# Side-chain requirements at a nanobody interface with an Actinomadura TY-Chap domain

The site on the TY-Chap central domain-containing protein from Actinomadura poses a mixed chemical problem. Loops rich in acidic residues border strands that display aliphatic, aromatic and basic side chains, so a binder has to cover nonpolar surface while accommodating charges of both signs.

Target sequence: MSRETTVAYVEKILSSYLETDELVRDEEGDIPIRRGSALYYVRVGQREPYRVEVVSSVLSGVEESYELLRELNEINSGIYGIQAYHRKGRVIFSADMLAESLQAEELERACALISGCADKYDDELQAKFGGRKTFEDAE

Starting nanobody sequence: EVQLVESGGGLVQPGRSLTLSCAASGSISIVYRVGWYRQAPGKQRELVAAILFDTTNYADSVKGRFTISRDNAKNSIYLQMNSLRPEDTALYYCARQHAVKDDEIYWGQGTQVTVSS

A model of the two together, with the target as the first chain:
């Protein structure tokens, strides 16, 4: 399956899931999606084997600390199908799947899980570690 | 590479209004945080107003006086500035940043707003 065919398939799933005829792409071709207070994007990898990634930046402006990494480890150990990590001042939740034989329900579940976890943990993590949520005031 | 070009600045009396415009060469769709910052002499650049999706944010000093808007058809961002005060005097910059993917902000060259007391 070509990358072009894979992208078309992913877009079909997302259009159905979000009940919209209009998906907005960024300049890299990724699809940012808002659900409540969470913002995530769906990305198709550039190289075979093609992967579909669902990624949310939950907080920005957060310094790395031992306590933060322990908290993220607890999240990782308690929730299947996602990973939580800190990178370059951001707390990120993500999931990825191989595009080969990807079922619509798998991508839909990943979107629901990532946005749900981002929404569930954004306030809790911010209260403990600071930083800014996506839709809060800019500095 | 995104290019942002501000216009609409000038000299204006206190209490008057001014509209700034920012034309973009790249996307300013709802998935990008776009906004206006300003820098007065001797001060750091500060946020004036920003918009991401349907959420707007304003600096406390301009709330109720300034309104940001986005026109996707013209690929442009606007700042309506009412009830201008001398302390609004600054070089105003248009900015664009991806909300979730990178930290880097693309800046315009700036347009000067001077409010003469």
């Amino acid at each position: 399956m070509s990358r072009e065919t894979t992208v078309a398939y992913v877009e079909k799933i997302l259009s159905s899931y979000l009940e919209t005829d209009e998906l907005v792409r960024d300049e890299e071709g990724d699809i940012p999606i808002r659900r409540g207070s969470a913002l995530y994007y769906v990305r198709v990898g550039q190289r075979e084997p093609y992967r579909v990634e669902v990624v949310s930046s939950v907080l920005s402006g957060v310094e790395e600390s031992y306590e933060l990494l322990r908290e993220l480890n607890e999240i990782n150990s308690g929730i299947y199908g996602i990973q939580a990590y800190h990178r370059k001042g951001r707390v990120i939740f993500s999931a990825d799947m191989l595009a080969e034989s990807l079922q619509a329900e798998e991508l839909e579940r990943a979107c629901a899980l990532i946005s749900g976890c981002a929404d569930k943990y954004d306030d809790e993590l911010q209260a403990k570690f600071g930083g800014r949520k996506t839709f809060e005031d800019a500095e | 590479e995104v290019q942002l070009v501000e216009s609409g600045g000038g000299l204006v009396q206190p209490g008057r209004s001014l509209t700034l415009s920012c034309a973009a060469s790249g996307s300013i769709s709802i998935v990008y945080r776009v906004g206006w910052y300003r820098q007065a002499p001797g001060k750091q650049r500060e946020l004036v107003a920003a918009i991401l999706f349907d959420t707007t944010n304003y600096a406390d000093s301009v709330k109720g006086r300034f309104t940001i808007s986005r026109d996707n058809a013209k690929n442009s961002i606007y700042l309506q500035m009412n009830s201008l005060r001398p302390e609004d005097t600054a070089l105003y910059y248009c900015a664009r940043q991806h909300a979730v993917k990178d930290d880097e902000i693309y800046w315009g060259q700036g347009t000067q707003v001077t409010v003469s007391s």

All structures and binding effects here are computed, and none of the nanobodies has been made or assayed. Residues are numbered sequentially along each chain, without an antibody numbering scheme. Each candidate is compared with the template, meaning the best design up to that point.

## The acidic loop and the C-terminal segment

The first candidate carries R96W in CDR3, where the arginine forms a salt bridge with target E27. The variant is predicted to be strongly affinity-lowering. No reliable bound structure emerges, but tryptophan cannot pair with a carboxylate as arginine does, and its bulk may add to the cost.

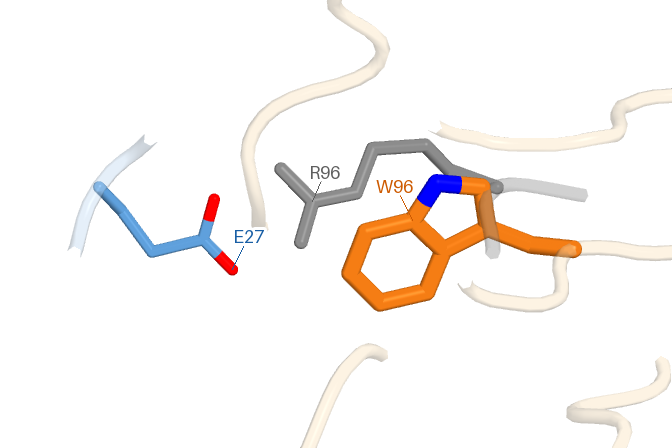
R96W is shown near target E27, with the old side chain in gray, the new one in orange and the target in blue. Each close-up shows one of several predicted models, with close polar atoms joined by dashes; the description keeps to bonds found in a majority of the models.

R33A shortens a CDR1 arginine that hydrogen-bonds to the backbone of target T134. The model indicates that the edit leaves the interface about as strong as before. Binder A33 and A50 now contact target F135 while binder F53 and T55 release it, a rearrangement that may offset the lost bond.

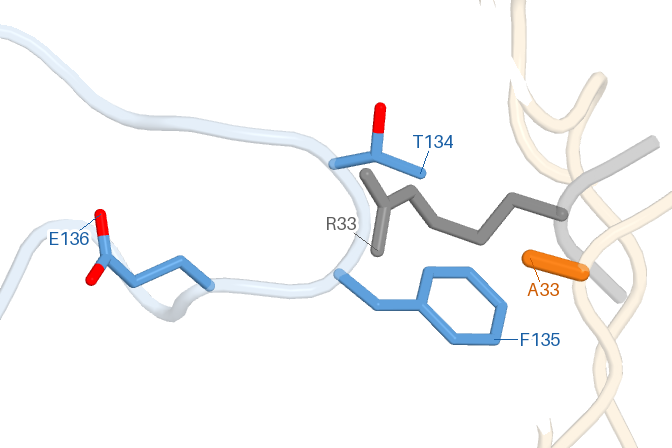
R33A is shown with target T134, F135 and E136.

S29N alters a CDR1 serine that only grazes target V24 and R25. Its predicted effect on binding is to strengthen it. Asparagine rests against V24 and hydrogen-bonds to the R25 backbone, probably because its longer side chain spans a gap that serine leaves open. S29N enters the template.

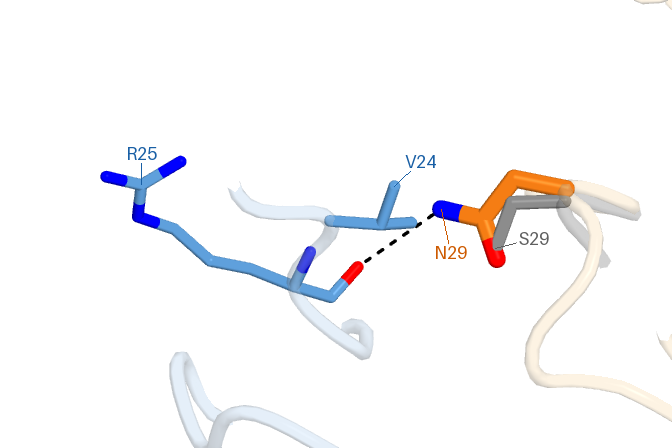
S29N is shown with target V24 and R25.

Y32W/L52Y enlarges two binder residues. Y32 in CDR1 lies against target D26 and E27 and bonds to the E27 backbone, while L52 in CDR2 contacts target T134 and F135. The computed result reads as a probable large loss in affinity. The complex cannot be modelled with confidence; crowding at either position is plausible, but the two edits are not separated.

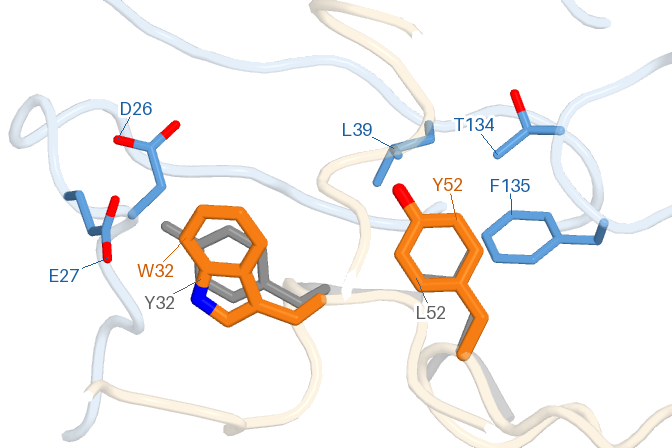
Y32W/L52Y is shown with target D26, E27, L39, T134 and F135.

S27R replaces a CDR1 serine that touches target E27 and bonds to it through the binder backbone. Taken on its own, the edit appears in the model to disfavor binding strongly. Arginine keeps these contacts and adds a bond to the backbone of target R25, but binder T55 and N57 lose their hold on target F135. A local gain may therefore disturb the seating of CDR2.

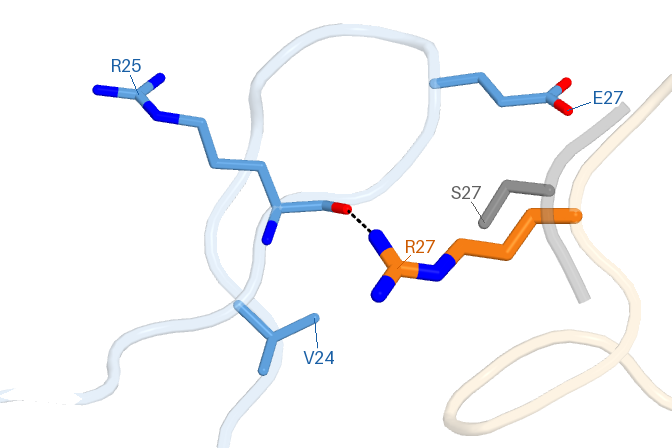
S27R is shown with target V24, R25 and E27.

H98D changes a CDR3 histidine that lies against target D26 and hydrogen-bonds to it. The expected effect is that binding becomes neither stronger nor weaker. Aspartate puts a negative charge near D26, and binder V100 loses contact with target S57. New backbone bonds from binder V100 and D102 to target R90, and contact between binder F53 and target P32, may compensate.

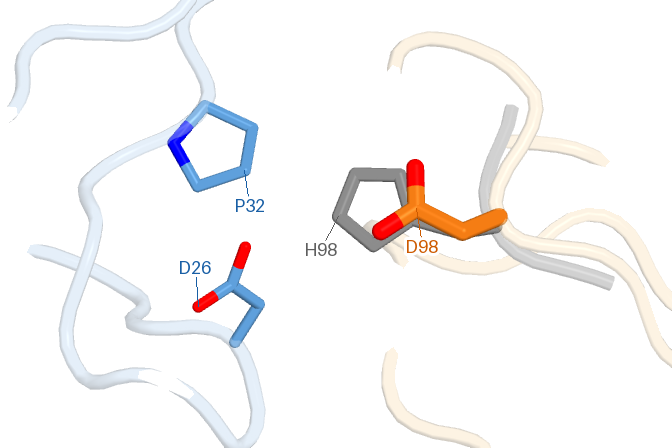
H98D is shown with target D26 and P32.

## The strand surface and its margins

D54P/D102G removes the salt bridges from CDR2 D54 to target R34 and from CDR3 D102 to target R90. The variant is computed to be sharply affinity-lowering, and it yields no dependable bound structure. Lost charge pairing or altered loop flexibility could be responsible, and neither edit can be singled out.

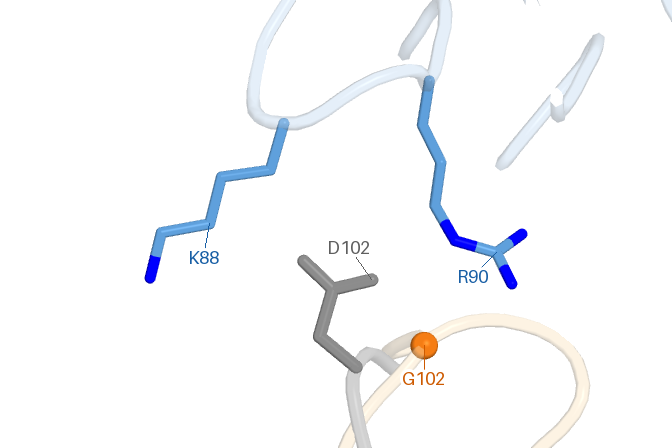
D102G is shown with target K88 and R90.

F53S/V100L edits CDR2 and CDR3 together. Binder F53 contacts target R34, L39 and F135, and binder V100 sits against target L39, Y41 and S57. The model indicates that the pair greatly strengthens the interface. S53 touches and hydrogen-bonds to target R34, while L100 keeps the valine's partners and also reaches target Y40. In CDR1, I30 shifts from target V24 to target P32 and I33, and S27 releases target E27. Leucine probably covers the strand surface more fully, and serine may suit the arginine better than a phenyl ring does, although this candidate cannot divide the credit. Both edits enter the template.

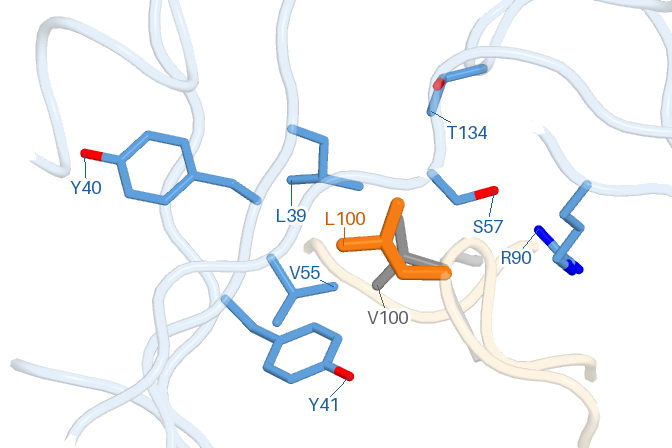
V100L is shown with target L39, Y40, Y41, V55, S57, R90 and T134.

H98Y puts a larger ring in place of the histidine that touches and bonds to target D26. Its predicted effect on binding is to weaken it severely. Tyrosine retains both interactions and CDR1 gains contact with target E27, so the contacts do not explain the loss. Since aspartate is tolerated in an earlier template, a size limit is one possibility.

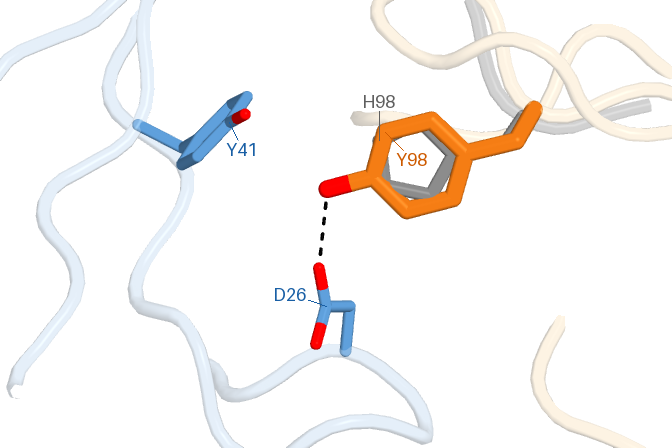
H98Y is shown with target D26 and Y41.

L100A trims the CDR3 leucine that covers target L39, Y40, Y41 and S57. The prediction points to a large loss in affinity. Alanine reaches only L39 and Y41, and binder I30 parts from target I33, although binder R33 gains a salt bridge to target D137. The result supports the inference that position 100 needs enough nonpolar volume to fill this surface.

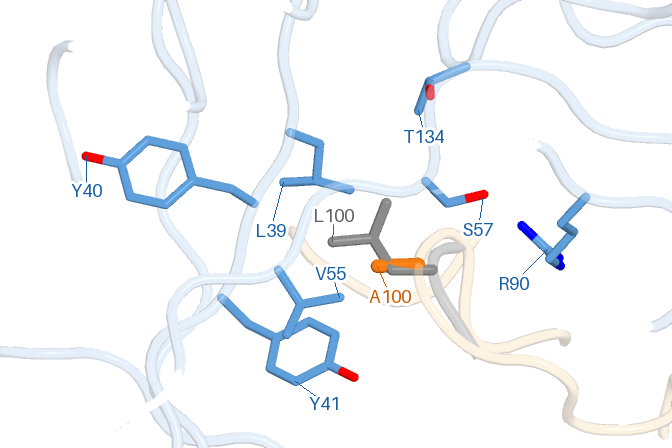
L100A is shown with target L39, Y40, Y41, V55, S57, R90 and T134.

## The C-terminal segment and its surroundings

Q97S shortens a CDR3 glutamine in marginal contact with target E139. By itself, the edit appears binding-neutral in the model. Serine has no persistent target partner, while binder Y32 gains contact with target E27 and binder N57 bonds to target D137. The glutamine presumably contributes little.

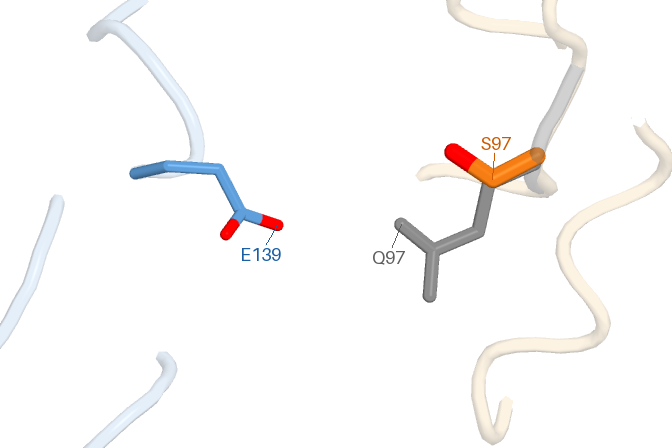
Q97S is shown with target E139.

R33I/A99L introduces two branched nonpolar side chains. Binder R33 bonds to the backbone of target T134 and touches A138, while the backbone of CDR3 A99 bonds to target R90. The expected effect is that binding becomes much weaker. No trustworthy complex is obtained. The earlier tolerance of R33A suggests that poor fit of one or both new side chains matters more than losing the arginine.

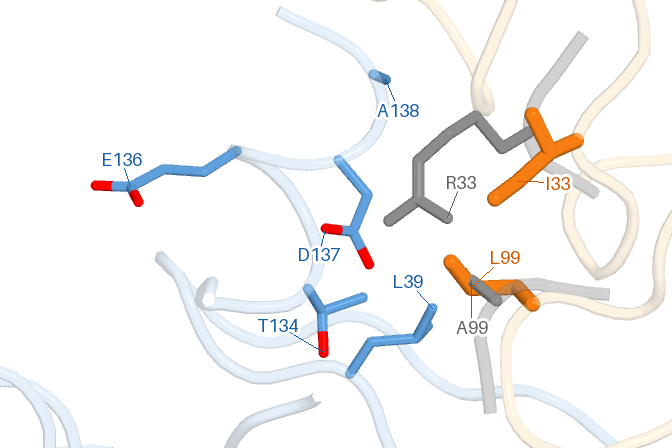
R33I/A99L is shown with target L39, T134, E136, D137 and A138.

N57K replaces a CDR2 asparagine that bonds to the backbone of target F135 and lies against D137. The variant is predicted to be affinity-preserving. Lysine only brushes D137 and forms no salt bridge, which suggests that the asparagine's contacts are dispensable.

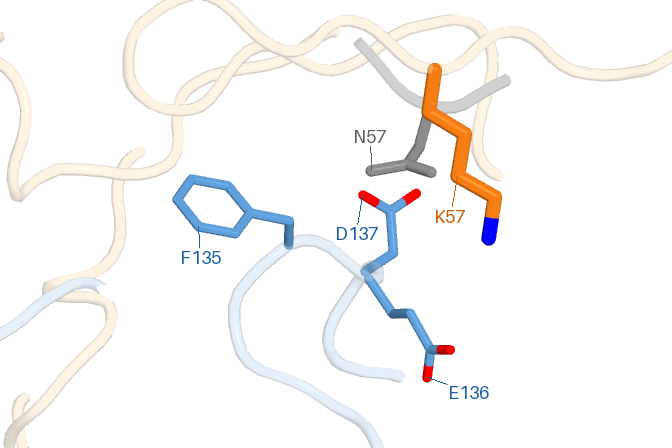
N57K is shown with target F135, E136 and D137.

## Strand edges and adjoining loops

V31A reduces a CDR1 valine that rests on target P32. The model indicates that the edit strengthens the interface. Alanine still meets P32, binder S27 regains its backbone bond to target E27, and binder Y32 also settles against E27. The smaller residue may let CDR1 sit closer to the acidic loop. V31A enters the template.

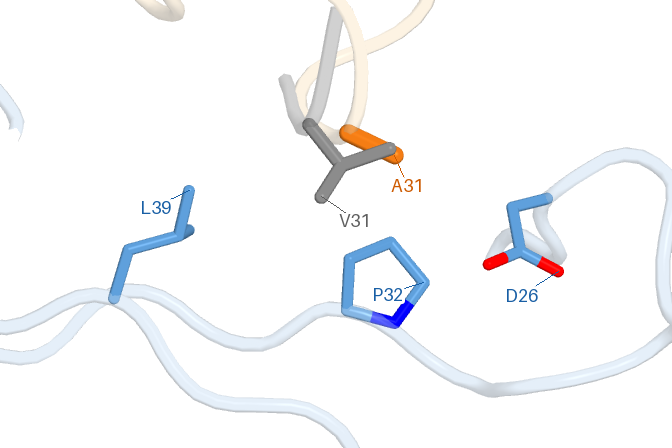
V31A is shown with target D26, P32 and L39.

D102P/I105D alters CDR3 at D102, which now touches target K88, and at I105, which has no lasting target contact. The pair's predicted effect on binding is to leave it essentially as is. P102 skims target R90, D105 remains unengaged, and binder A99 loses its backbone bond to R90. Both side chains seem peripheral in this template.

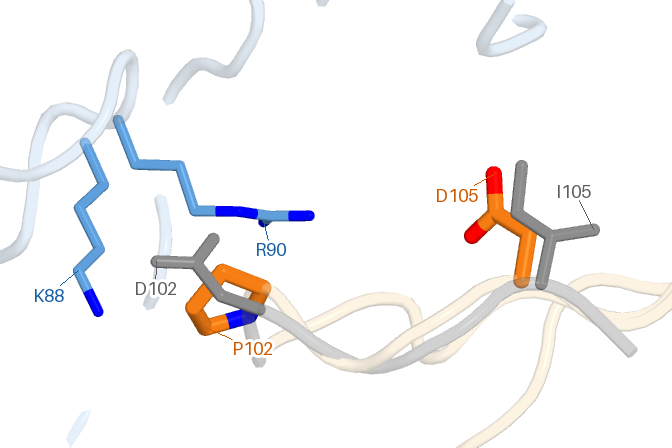
D102P/I105D is shown with target K88 and R90.

D54Q neutralizes the CDR2 aspartate, which in this template makes only slight contact with target R34. The computed result suggests no real difference in affinity. Glutamine is similarly marginal, and with no salt bridge left to lose, the charge probably matters little.

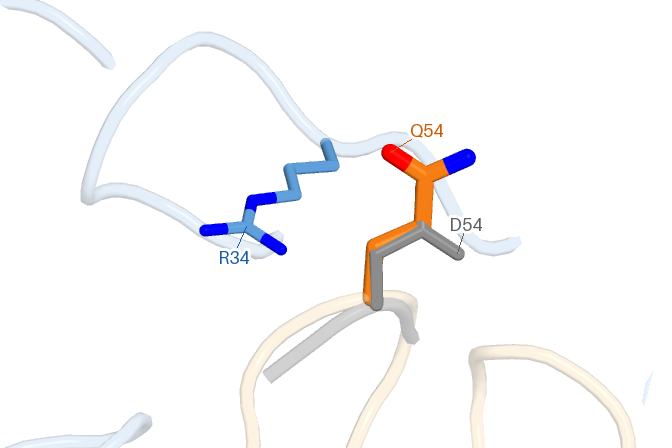
D54Q is shown with target R34.

N57S shortens the binder asparagine that contacts target D137 and bonds to the F135 backbone. Considered alone, the edit is modelled as binding-neutral. The serine bonds to D137 instead, and binder D102 loses contact with target K88. Together with N57K, this implies a permissive position.

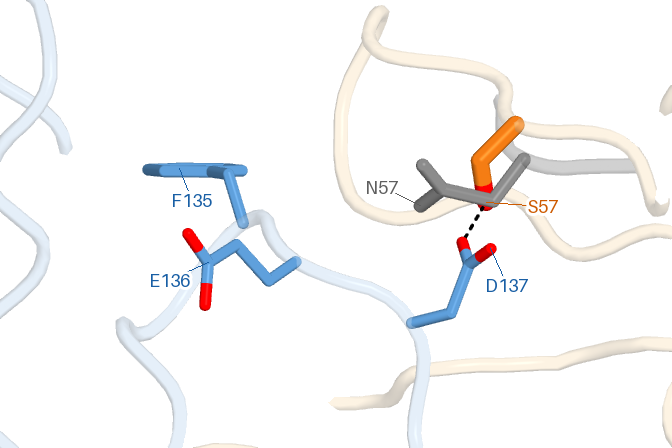
N57S is shown with target F135, E136 and D137.

K101V removes a CDR3 lysine that forms salt bridges with target D26, E28 and D30. The lysine also lies against target Y41, sits near the like-charged R43 and bonds through its backbone to R90. The expected effect is that binding becomes weaker. Valine preserves the Y41 and R90 interactions, but the salt bridges vanish and binder L100 loses target S57. Pairing with the acidic cluster apparently outweighs any repulsion from R43.

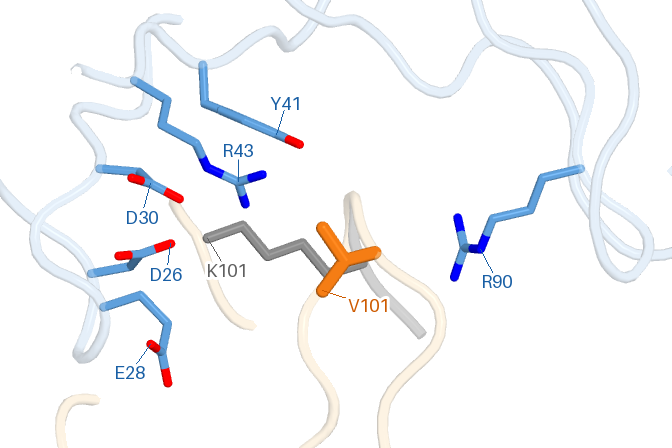
K101V is shown with target D26, E28, D30, Y41, R43 and R90.

## The complete interface

The best design carries S29N/V31A/F53S/V100L. Its interface is modelled with confidence, and its predicted binding is far better than that of the starting nanobody.

Final sequence: EVQLVESGGGLVQPGRSLTLSCAASGSINIAYRVGWYRQAPGKQRELVAAILSDTTNYADSVKGRFTISRDNAKNSIYLQMNSLRPEDTALYYCARQHALKDDEIYWGQGTQVTVSS

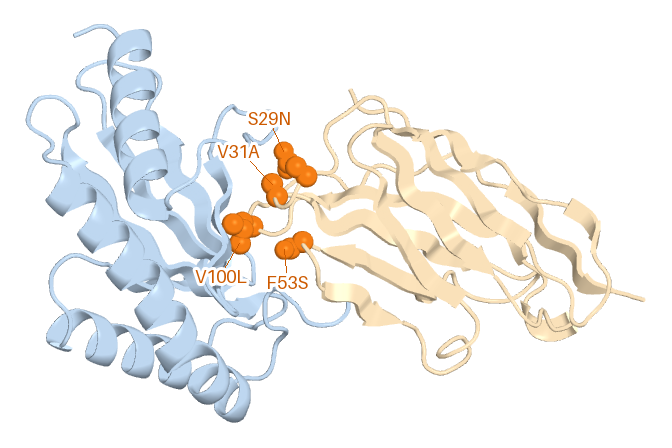
The final complex is shown with the target in pale blue, the binder in pale orange and the side chains that differ from the start as orange spheres.

The predictions favor a binder that meets the acidic loop with positive charge at R96 and K101 and covers the target strands around L39 and Y41 with a leucine-sized nonpolar residue at position 100. In CDR1 they favor asparagine at 29, which reaches the target backbone, and a small residue at 31. Serine at 53 offers target R34 a polar partner, although its benefit is seen only alongside V100L. Binder positions 54, 57, 97, 102 and 105 accept some substitution in the later templates without gain.

The predictions disfavor removing the charge at 96 or 101, shrinking 100 to alanine, and placing tyrosine at 98 or arginine at 27, despite the acidic residues nearby. They also argue against Y32W/L52Y, D54P/D102G and R33I/A99L as pairs, without assigning those losses to a single edit.